# A nanobody against a bacterial glutathione S-transferase

Let's begin with the surface our nanobody covers. It belongs to a glutathione S-transferase from Gammaproteobacteria, and it is mostly helical, with a short stretch of strand and several loops around it. Leucines, isoleucines and aromatic rings lie among polar and charged side chains. Every structure and binding outcome you'll meet here is computed, not measured.

Here is the target: MSLNPNGKIPVLVLEDGRVLSESNAILGYLAEGTKFIPTDTFIKAKMYQWMFFEQYSHEPFIAVARFINKYLGLPPERIEEYHNLQPKGHKALSIMDNALVEHDYLVGNELTIADIALYAYTHVAEEGGFNLKLYPNIQVWCQRIREYLGYVDMI

And here is the starting nanobody: QVQLVESGGGSVQAGGSLRLSCAASGSIDNIALMAWFRQAPGKGREGVAVIGAGKVIYDAVKGRFTISQDNAKNTLYLQMNSLKPEDTAMYYCAAINLLNLARILSGLGGYHYWGQGTQVTVSS

Co-folded model of the target and the binder:
């Protein structure tokens, strides 16, 4: 099994040889039947809405900015690209912060895989130049997820 | 928070069988995956099999090893058949919660809970 070795796109290979790609699809597959996927049809649709937001509106800017800054060391040939990612990354974080004004988690007051998916790059977004002090609801949300899921430090 | 205790290791002749067990306790309600890893002398630790949500996800030793869980989801098994001397290794049980899974899927690396291991020795 190869879960994103050397920065490659994650692929889940089943025992029978069937293959599943896309991190959000893999997460949904492995979380099926748990309390982290809602059973109500509309709430589940809202969960998927946030999962698609992660893939198209959040990760392409925040994860790429982090890669350029942290792993490549912000080389001169990538500086313009890095700066162009900042407004879109801040837009994604602003959308999340606003959604968290009225409830504890992105879909509502219960944690779903949408929160888990978006937490991954959000909690390290400062490594890509995004000052999380601008997003107080995100900061509280990150701490809430850490405490709820028993998160230990990333090493 | 999560404790994993392996058992069932031992010495066996080539062609033999062993069944490893891993008892999980503690904060186990958010565990997404459980896995067996092994480390042969002088080598790095490698994945053997992974199970999640009652489904086998990965099995590096197809046809000879079978990963399973009981209905309570507190005990993980590895049935090892047709053992070969190259299967000699320390076998470790590991668990990954949902948050660590999301980090691994995003390429950020993750934290596993690990057991202390159980030795399997296969003589020719």
């Amino acid at each position: 099994m190869s879960l994103n070795p050397n920065g490659k796109i994650p692929v889940l290979v089943l025992e029978d040889g069937r293959v599943l790609s896309e991190s959000n699809a893999i997460l949904g597959y492995l979380a099926e039947g748990t309390k982290f996927i809602p059973t109500d049809t509309f709430i589940k649709a809202k969960m998927y809405q946030w999962m698609f937001f992660e893939q198209y509106s959040h990760e392409p800017f925040i994860a790429v900015a982090r890669f350029i800054n942290k792993y490549l060391g912000l080389p001169p040939e990538r500086i313009e690209e890095y700066h162009n990612l900042q407004p879109k990354g801040h837009k994604a974080l602003s959308i999340m912060d606003n959604a968290l004004v009225e409830h504890d988690y992105l879909v509502g007051n219960e944690l779903t895989i949408a929160d888990i998916a978006l937490y991954a790059y959000t909690h390290v977004a400062e490594e890509g130049g995004f000052n999380l002090k601008l997003y107080p609801n995100i900061q509280v949300w990150c701490q809430r997820i850490r405490e709820y899921l028993g998160y230990v430090d990333m090493i | 928070q999560v404790q994993l205790v392996e058992s069932g290791g031992g010495s066996v002749q080539a062609g033999g069988s062993l069944r490893l067990s891993c008892a999980a306790s503690g904060s186990i309600d958010n565990i997404a995956l459980m896995a067996w890893f092994r480390q042969a002398p002088g080598k790095g630790r490698e994945g053997v099999a992974v199970i999640g949500a009652g489904k086998v996800i990965y099995d590096a030793v197809k046809g000879r090893f079978t990963i399973s869980q009981d209905n309570a989801k507190n005990t993980l098994y590895l049935q090892m058949n047709s053992l070969k001397p190259e299967d000699t290794a320390m076998y470790y049980c590991a668990a990954i919660n949902l948050l660590n899974l999301a980090r691994i899927l995003s390429g950020l690396g993750g934290y596993h809970y690990w057991g202390q291991g159980t030795q399997v020795t296969v003589s020719s």

Numbering runs sequentially along each chain, without an antibody scheme. At the outset, the binder's CDR1 sits against target K35, F36 and L149, and its CDR2 lies by target L12 and E15. CDR3 reaches across the helices, from target S23 and L27 to Y121 and V124. Every mutation is in the binder, and each mutant is built on the current lead, the best design so far.

## S106G, G107D and G109D

Our first mutant, S106G with G107D and G109D, gives a large predicted loss of affinity. In the starting binder, S106 rests on target Y121 and hydrogen-bonds to it through the backbone, while neither glycine makes a steady contact. The mutant has no reliable pose. Moving glycines and adding two negative charges may upset CDR3, but we can't single out one mutation.

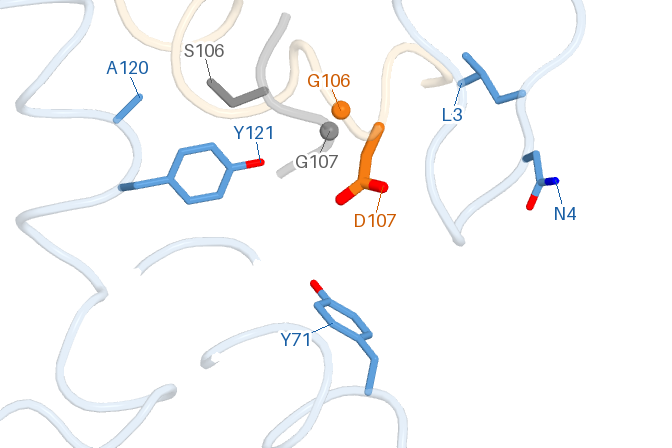
S106G and G107D near target L3, N4, Y71, A120 and Y121, with old side chains in gray, new ones in orange and target residues in blue. The close-ups each come from a single predicted structure, whose polar contacts are dashed; the description keeps to bonds found in a majority of the models.

## R103K, L105W and G109H

Benchmarked against the current lead, the R103K, L105W and G109H mutant ranks far lower for predicted binding. Binder R103 normally lies against target H123 and Y151, and binder L105 against target S23, I26 and L27. Binder 109 has no regular partner. Again, no trustworthy pose emerges. Tryptophan could be too bulky for the leucine's place, though either companion mutation could also be responsible.

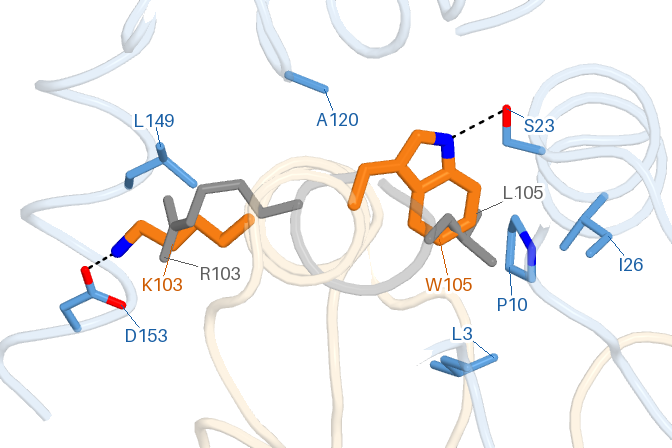
L105W and R103K, with target residues including P10, S23, I26, A120 and L149.

## S106D

Now S106D on its own, which is predicted to bind more loosely than the current lead. The aspartate keeps the serine's packing and backbone hydrogen bond with target Y121, and binder R103 even gains contact with target A120. But the new carboxylate sits close to target E54 and E59, so repulsion between negative charges is the likely cost.

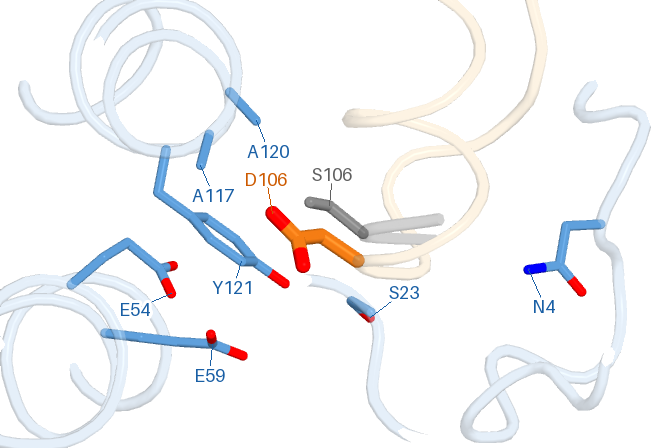
S106D, with target residues including E54, E59, A120 and Y121.

## N30F, D59Y and L101T

Introduce N30F, D59Y and L101T, and you get no real shift in predicted binding. Binder F30 adds target Y148 to its contacts with F36 and L149, but gives up the asparagine's hydrogen bond to the L149 backbone. Binder Y59 removes a negative charge beside target E15, while binder T101 only grazes target L27 and L30, where leucine was packed.

The pose also moves. Binder L98 gains target A31, N97 loses its bond to target L149, and R103 leaves target H123 and Y151. Gains and losses may cancel, and we keep the starting design.

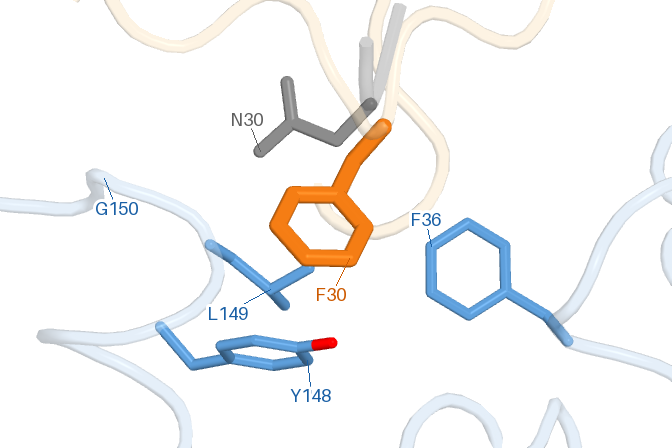
N30F beside target F36, Y148, L149 and G150.

## K55Q, S106V and L108M

For K55Q, S106V and L108M, the prediction is a loss of affinity. Beforehand, binder K55 just brushes target Y29, S106 engages target Y121, and L108 lies on target A120, Y121 and V124. The mutant's pose is too uncertain to read contacts from, so the cause stays open.

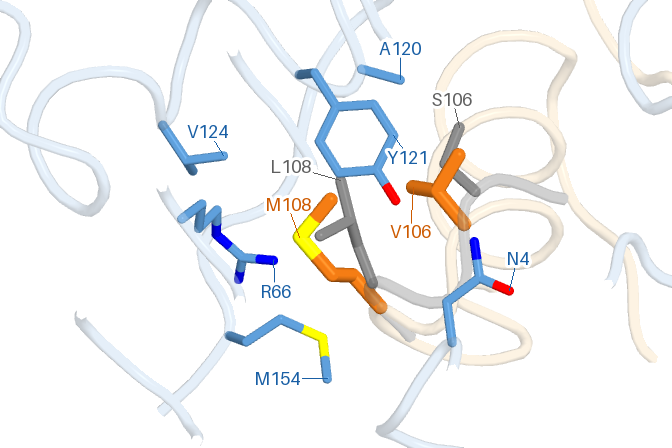
L108M and S106V, with target residues including R66, A120, Y121 and V124.

## S106R

Set against the current lead, S106R ranks higher for predicted binding. The arginine preserves the serine's contacts with target Y121, adds packing on A117, hydrogen-bonds to N24, and forms salt bridges with both E54 and E59. Elsewhere, binder I57 gains a backbone hydrogen bond with target E15, binder L98 picks up target A31, and binder L105 loses target L27.

Remember that aspartate faced these same glutamates. Opposite charges give opposite outcomes, which suggests that this acidic patch rewards a long, positive side chain. We carry S106R forward.

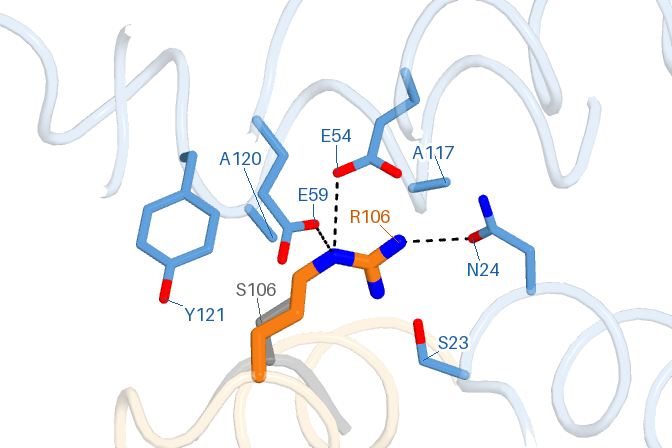
S106R, with target residues including N24, E54, E59, A117 and Y121.

## Y113F

Next is Y113F, probably indistinguishable from the current lead in predicted binding. The binder's tyrosine only skims target G150, and without the hydroxyl there is no lasting contact. In CDR1, binder D29 gains packing on target K35, while binder N30 loses its bond to the target L149 backbone. The hydroxyl seems to contribute little here, and the lead is unchanged.

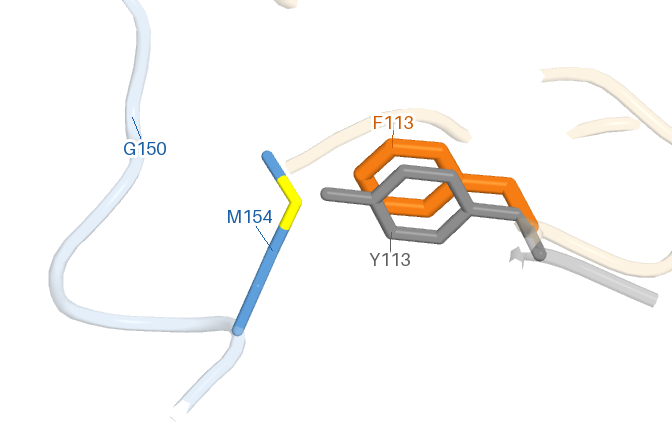
Y113F near target G150 and M154.

## L108R

Put in L108R, and predicted binding falls sharply. Binder L108 rests on target A120 and Y121, whereas the arginine mutant has no dependable pose. A plausible reading is that this nonpolar spot suits leucine's shape and can't accommodate a long, charged group. Just two positions from 106, arginine fares very differently.

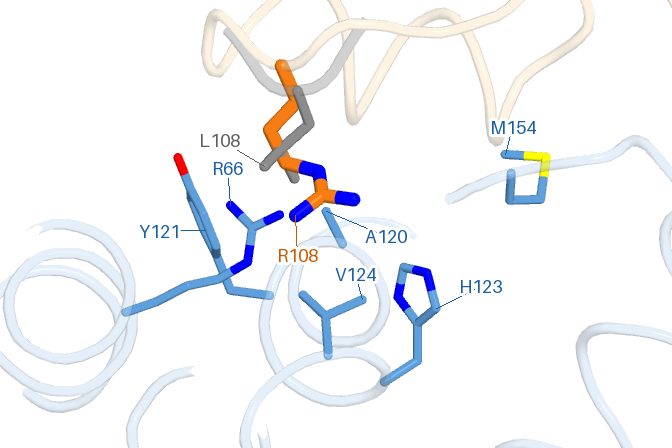
L108R, with target residues including R66, A120, Y121 and V124.

## L33V

With L33V, predicted affinity stays about level. Valine in CDR1 sits against target L30 just as leucine does, and binder D29 adds contact with target K35. Apparently a slightly shorter aliphatic side chain can do the same job. With no gain, we retain leucine.

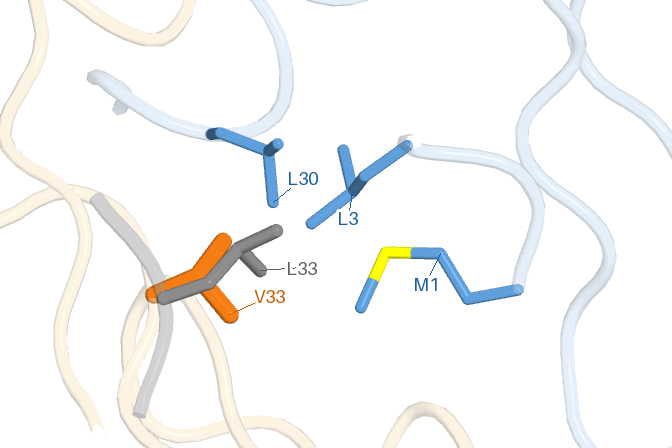
L33V near target M1, L3 and L30.

## A53N, I57L and D59K

Compared with the current lead, the CDR2 mutant A53N, I57L and D59K ranks higher for predicted binding. Binder N53 keeps alanine's contact with target L30 and adds a hydrogen bond to the target E32 backbone. Binder L57 makes only glancing contacts, where isoleucine packed on target L12 and L14 and had a backbone bond to E15. Binder K59 replaces a negative charge near target E15, although it hardly touches that glutamate here.

The added hydrogen bond and relief of repulsion may both help, but no mutant separates them. All three mutations join the lead.

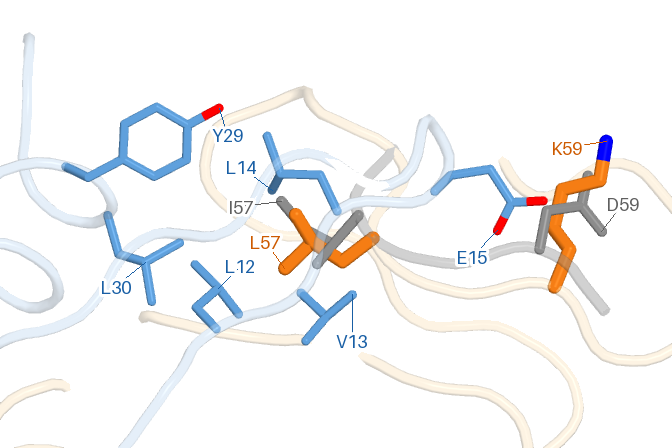
I57L and D59K, with target residues including L12, L14, E15 and L30.

## G107V

G107V is predicted to bind far more loosely than the current lead. Neither glycine nor valine holds a steady contact with the target, and binder L105 actually gains a backbone hydrogen bond to target S23, so the contacts don't explain the loss. Perhaps CDR3 needs a backbone shape that glycine adopts easily. That would also fit the earlier mutant containing G107D.

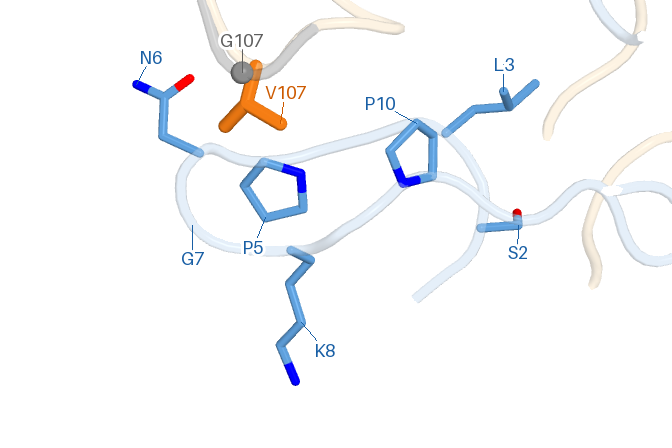
G107V, with target residues including L3, P5, N6 and P10.

## L98F

Bring in L98F, and predicted binding improves. The binder's leucine contacts target A31, F36 and I116, while phenylalanine keeps the first two and trades I116 for L30. The broader ring probably fills this hydrophobic patch better.

CDR1 adjusts too. Binder N30 gains hydrogen bonds to target K35 and the Y148 backbone but leaves F36, and binder D29 loses its salt bridge with target K35. We carry L98F forward.

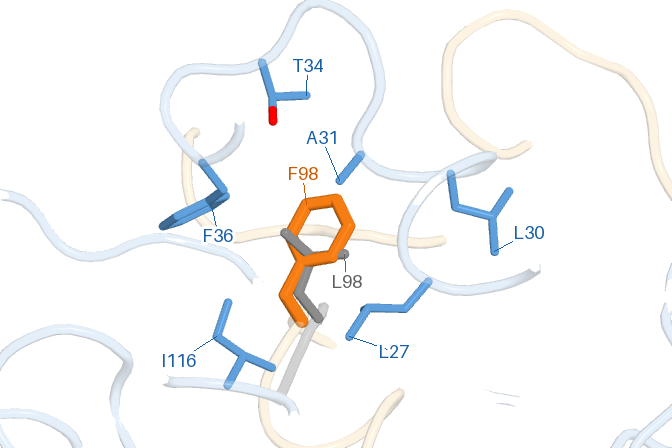
L98F, with target residues including L30, A31, F36 and I116.

## L33F

For L33F, the prediction is lower affinity. The binder's leucine lies on target L30, but the ring gives up that contact for target M1 and L3. Since valine held L30 and was tolerated, I'd infer that this position suits a modest aliphatic group and that phenylalanine is too large to sit in the same place.

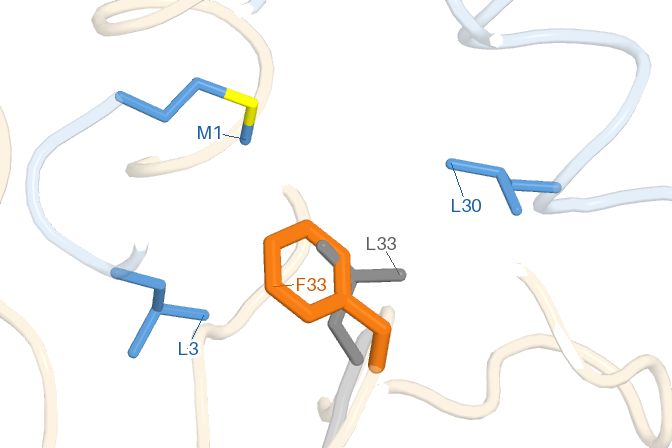
L33F near target M1, L3 and L30.

## N53D, L57M and L105A

Next to the current lead, the N53D, L57M and L105A mutant ranks far lower for predicted binding. By now, binder N53 hydrogen-bonds to the backbone of target Y29, L30 and E32. Aspartate, which lacks the amide's hydrogen-bond donor, scarcely reaches them. Binder M57 adds target L14 to the existing L12 contact, while binder A105 keeps target S23 but loses P10 and I26. Lost hydrogen bonds and lost packing are both plausible causes, and we can't apportion them.

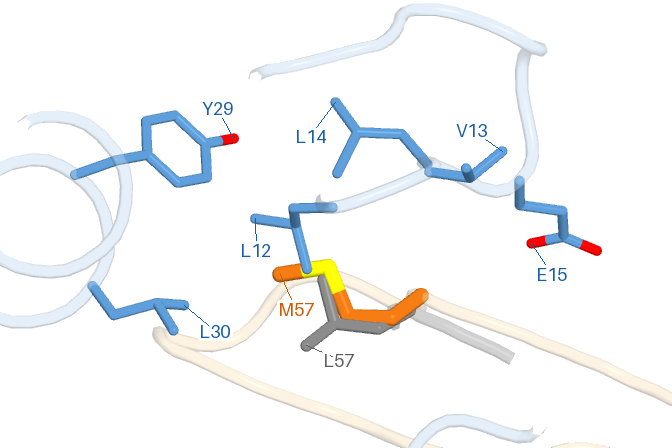
L57M, with target residues including L12, V13, L14 and E15.

## N97M

N97M comes out roughly equal to the current lead in predicted binding. The binder's asparagine hydrogen-bonds to the target L149 backbone, and methionine merely brushes that residue. Binder L99 gains target I116, while binder N30 loses its bond to target Y148 and binder L101 loses target L30. The bond from position 97 looks dispensable, but nothing favors the swap, so asparagine stays.

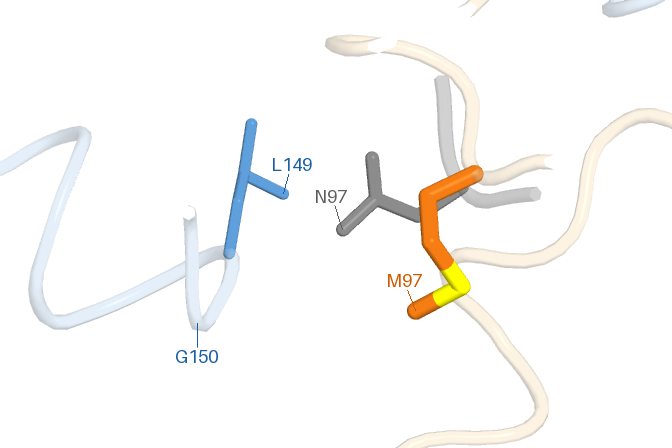
N97M beside target L149 and G150.

## K55V

Make K55V, and you get no appreciable shift in predicted binding. The binder's lysine lies along target Y29, whereas valine makes only light contact with target L14 and Y29. Binder L105 regains target L27. The lysine's packing seems to matter little, and the lead stays as it is.

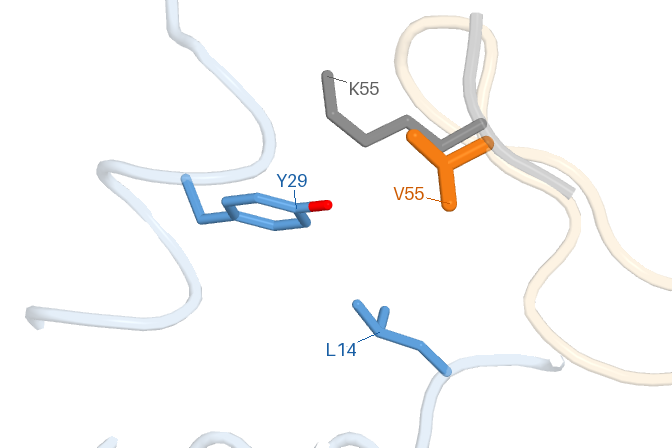
K55V near target L14 and Y29.

## A53N, I57L, D59K, L98F and S106R together

These mutations make up our best design, which is predicted to bind far better than the starting nanobody and has a confidently modelled interface. In this model, binder K59 forms a salt bridge with target E15.

Here is its sequence: QVQLVESGGGSVQAGGSLRLSCAASGSIDNIALMAWFRQAPGKGREGVAVIGNGKVLYKAVKGRFTISQDNAKNTLYLQMNSLKPEDTAMYYCAAINFLNLARILRGLGGYHYWGQGTQVTVSS

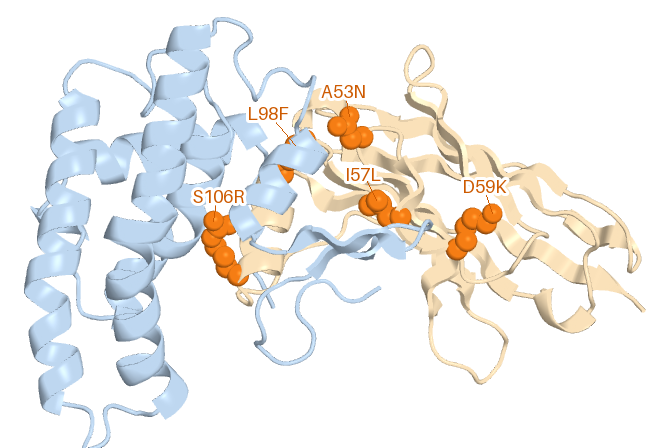
The whole final complex, with the target in pale blue, the binder in pale orange and the side chains that differ from the start as orange spheres.

## What this target wants from a binder

The predictions favor a hydrophobic CDR3 with well-placed charge. The clearest evidence is for arginine at binder 106, facing target E54 and E59, and phenylalanine at binder 98, against target L30, A31 and F36. They also favor keeping leucine at binder 108, on target A120 and Y121, and glycine at binder 107. Binder L99, L101, R103 and L105 supply much of the remaining modelled interface, though none is tested alone.

In CDR1, leucine or valine suits binder 33, against target L30. In CDR2, the favored combination has asparagine at 53 bonding to the target backbone, leucine at 57 on target L12, and lysine at 59 beside target E15, with the evidence applying to the group. Binder positions 55, 97 and 113 each tolerate the single mutation tried there.

What the predictions warn against is aspartate at binder 106, arginine at 108, valine at 107 and phenylalanine at 33. Match each charge and each ring to the particular patch it faces, because the same side chain can raise predicted affinity at one position and lower it at another.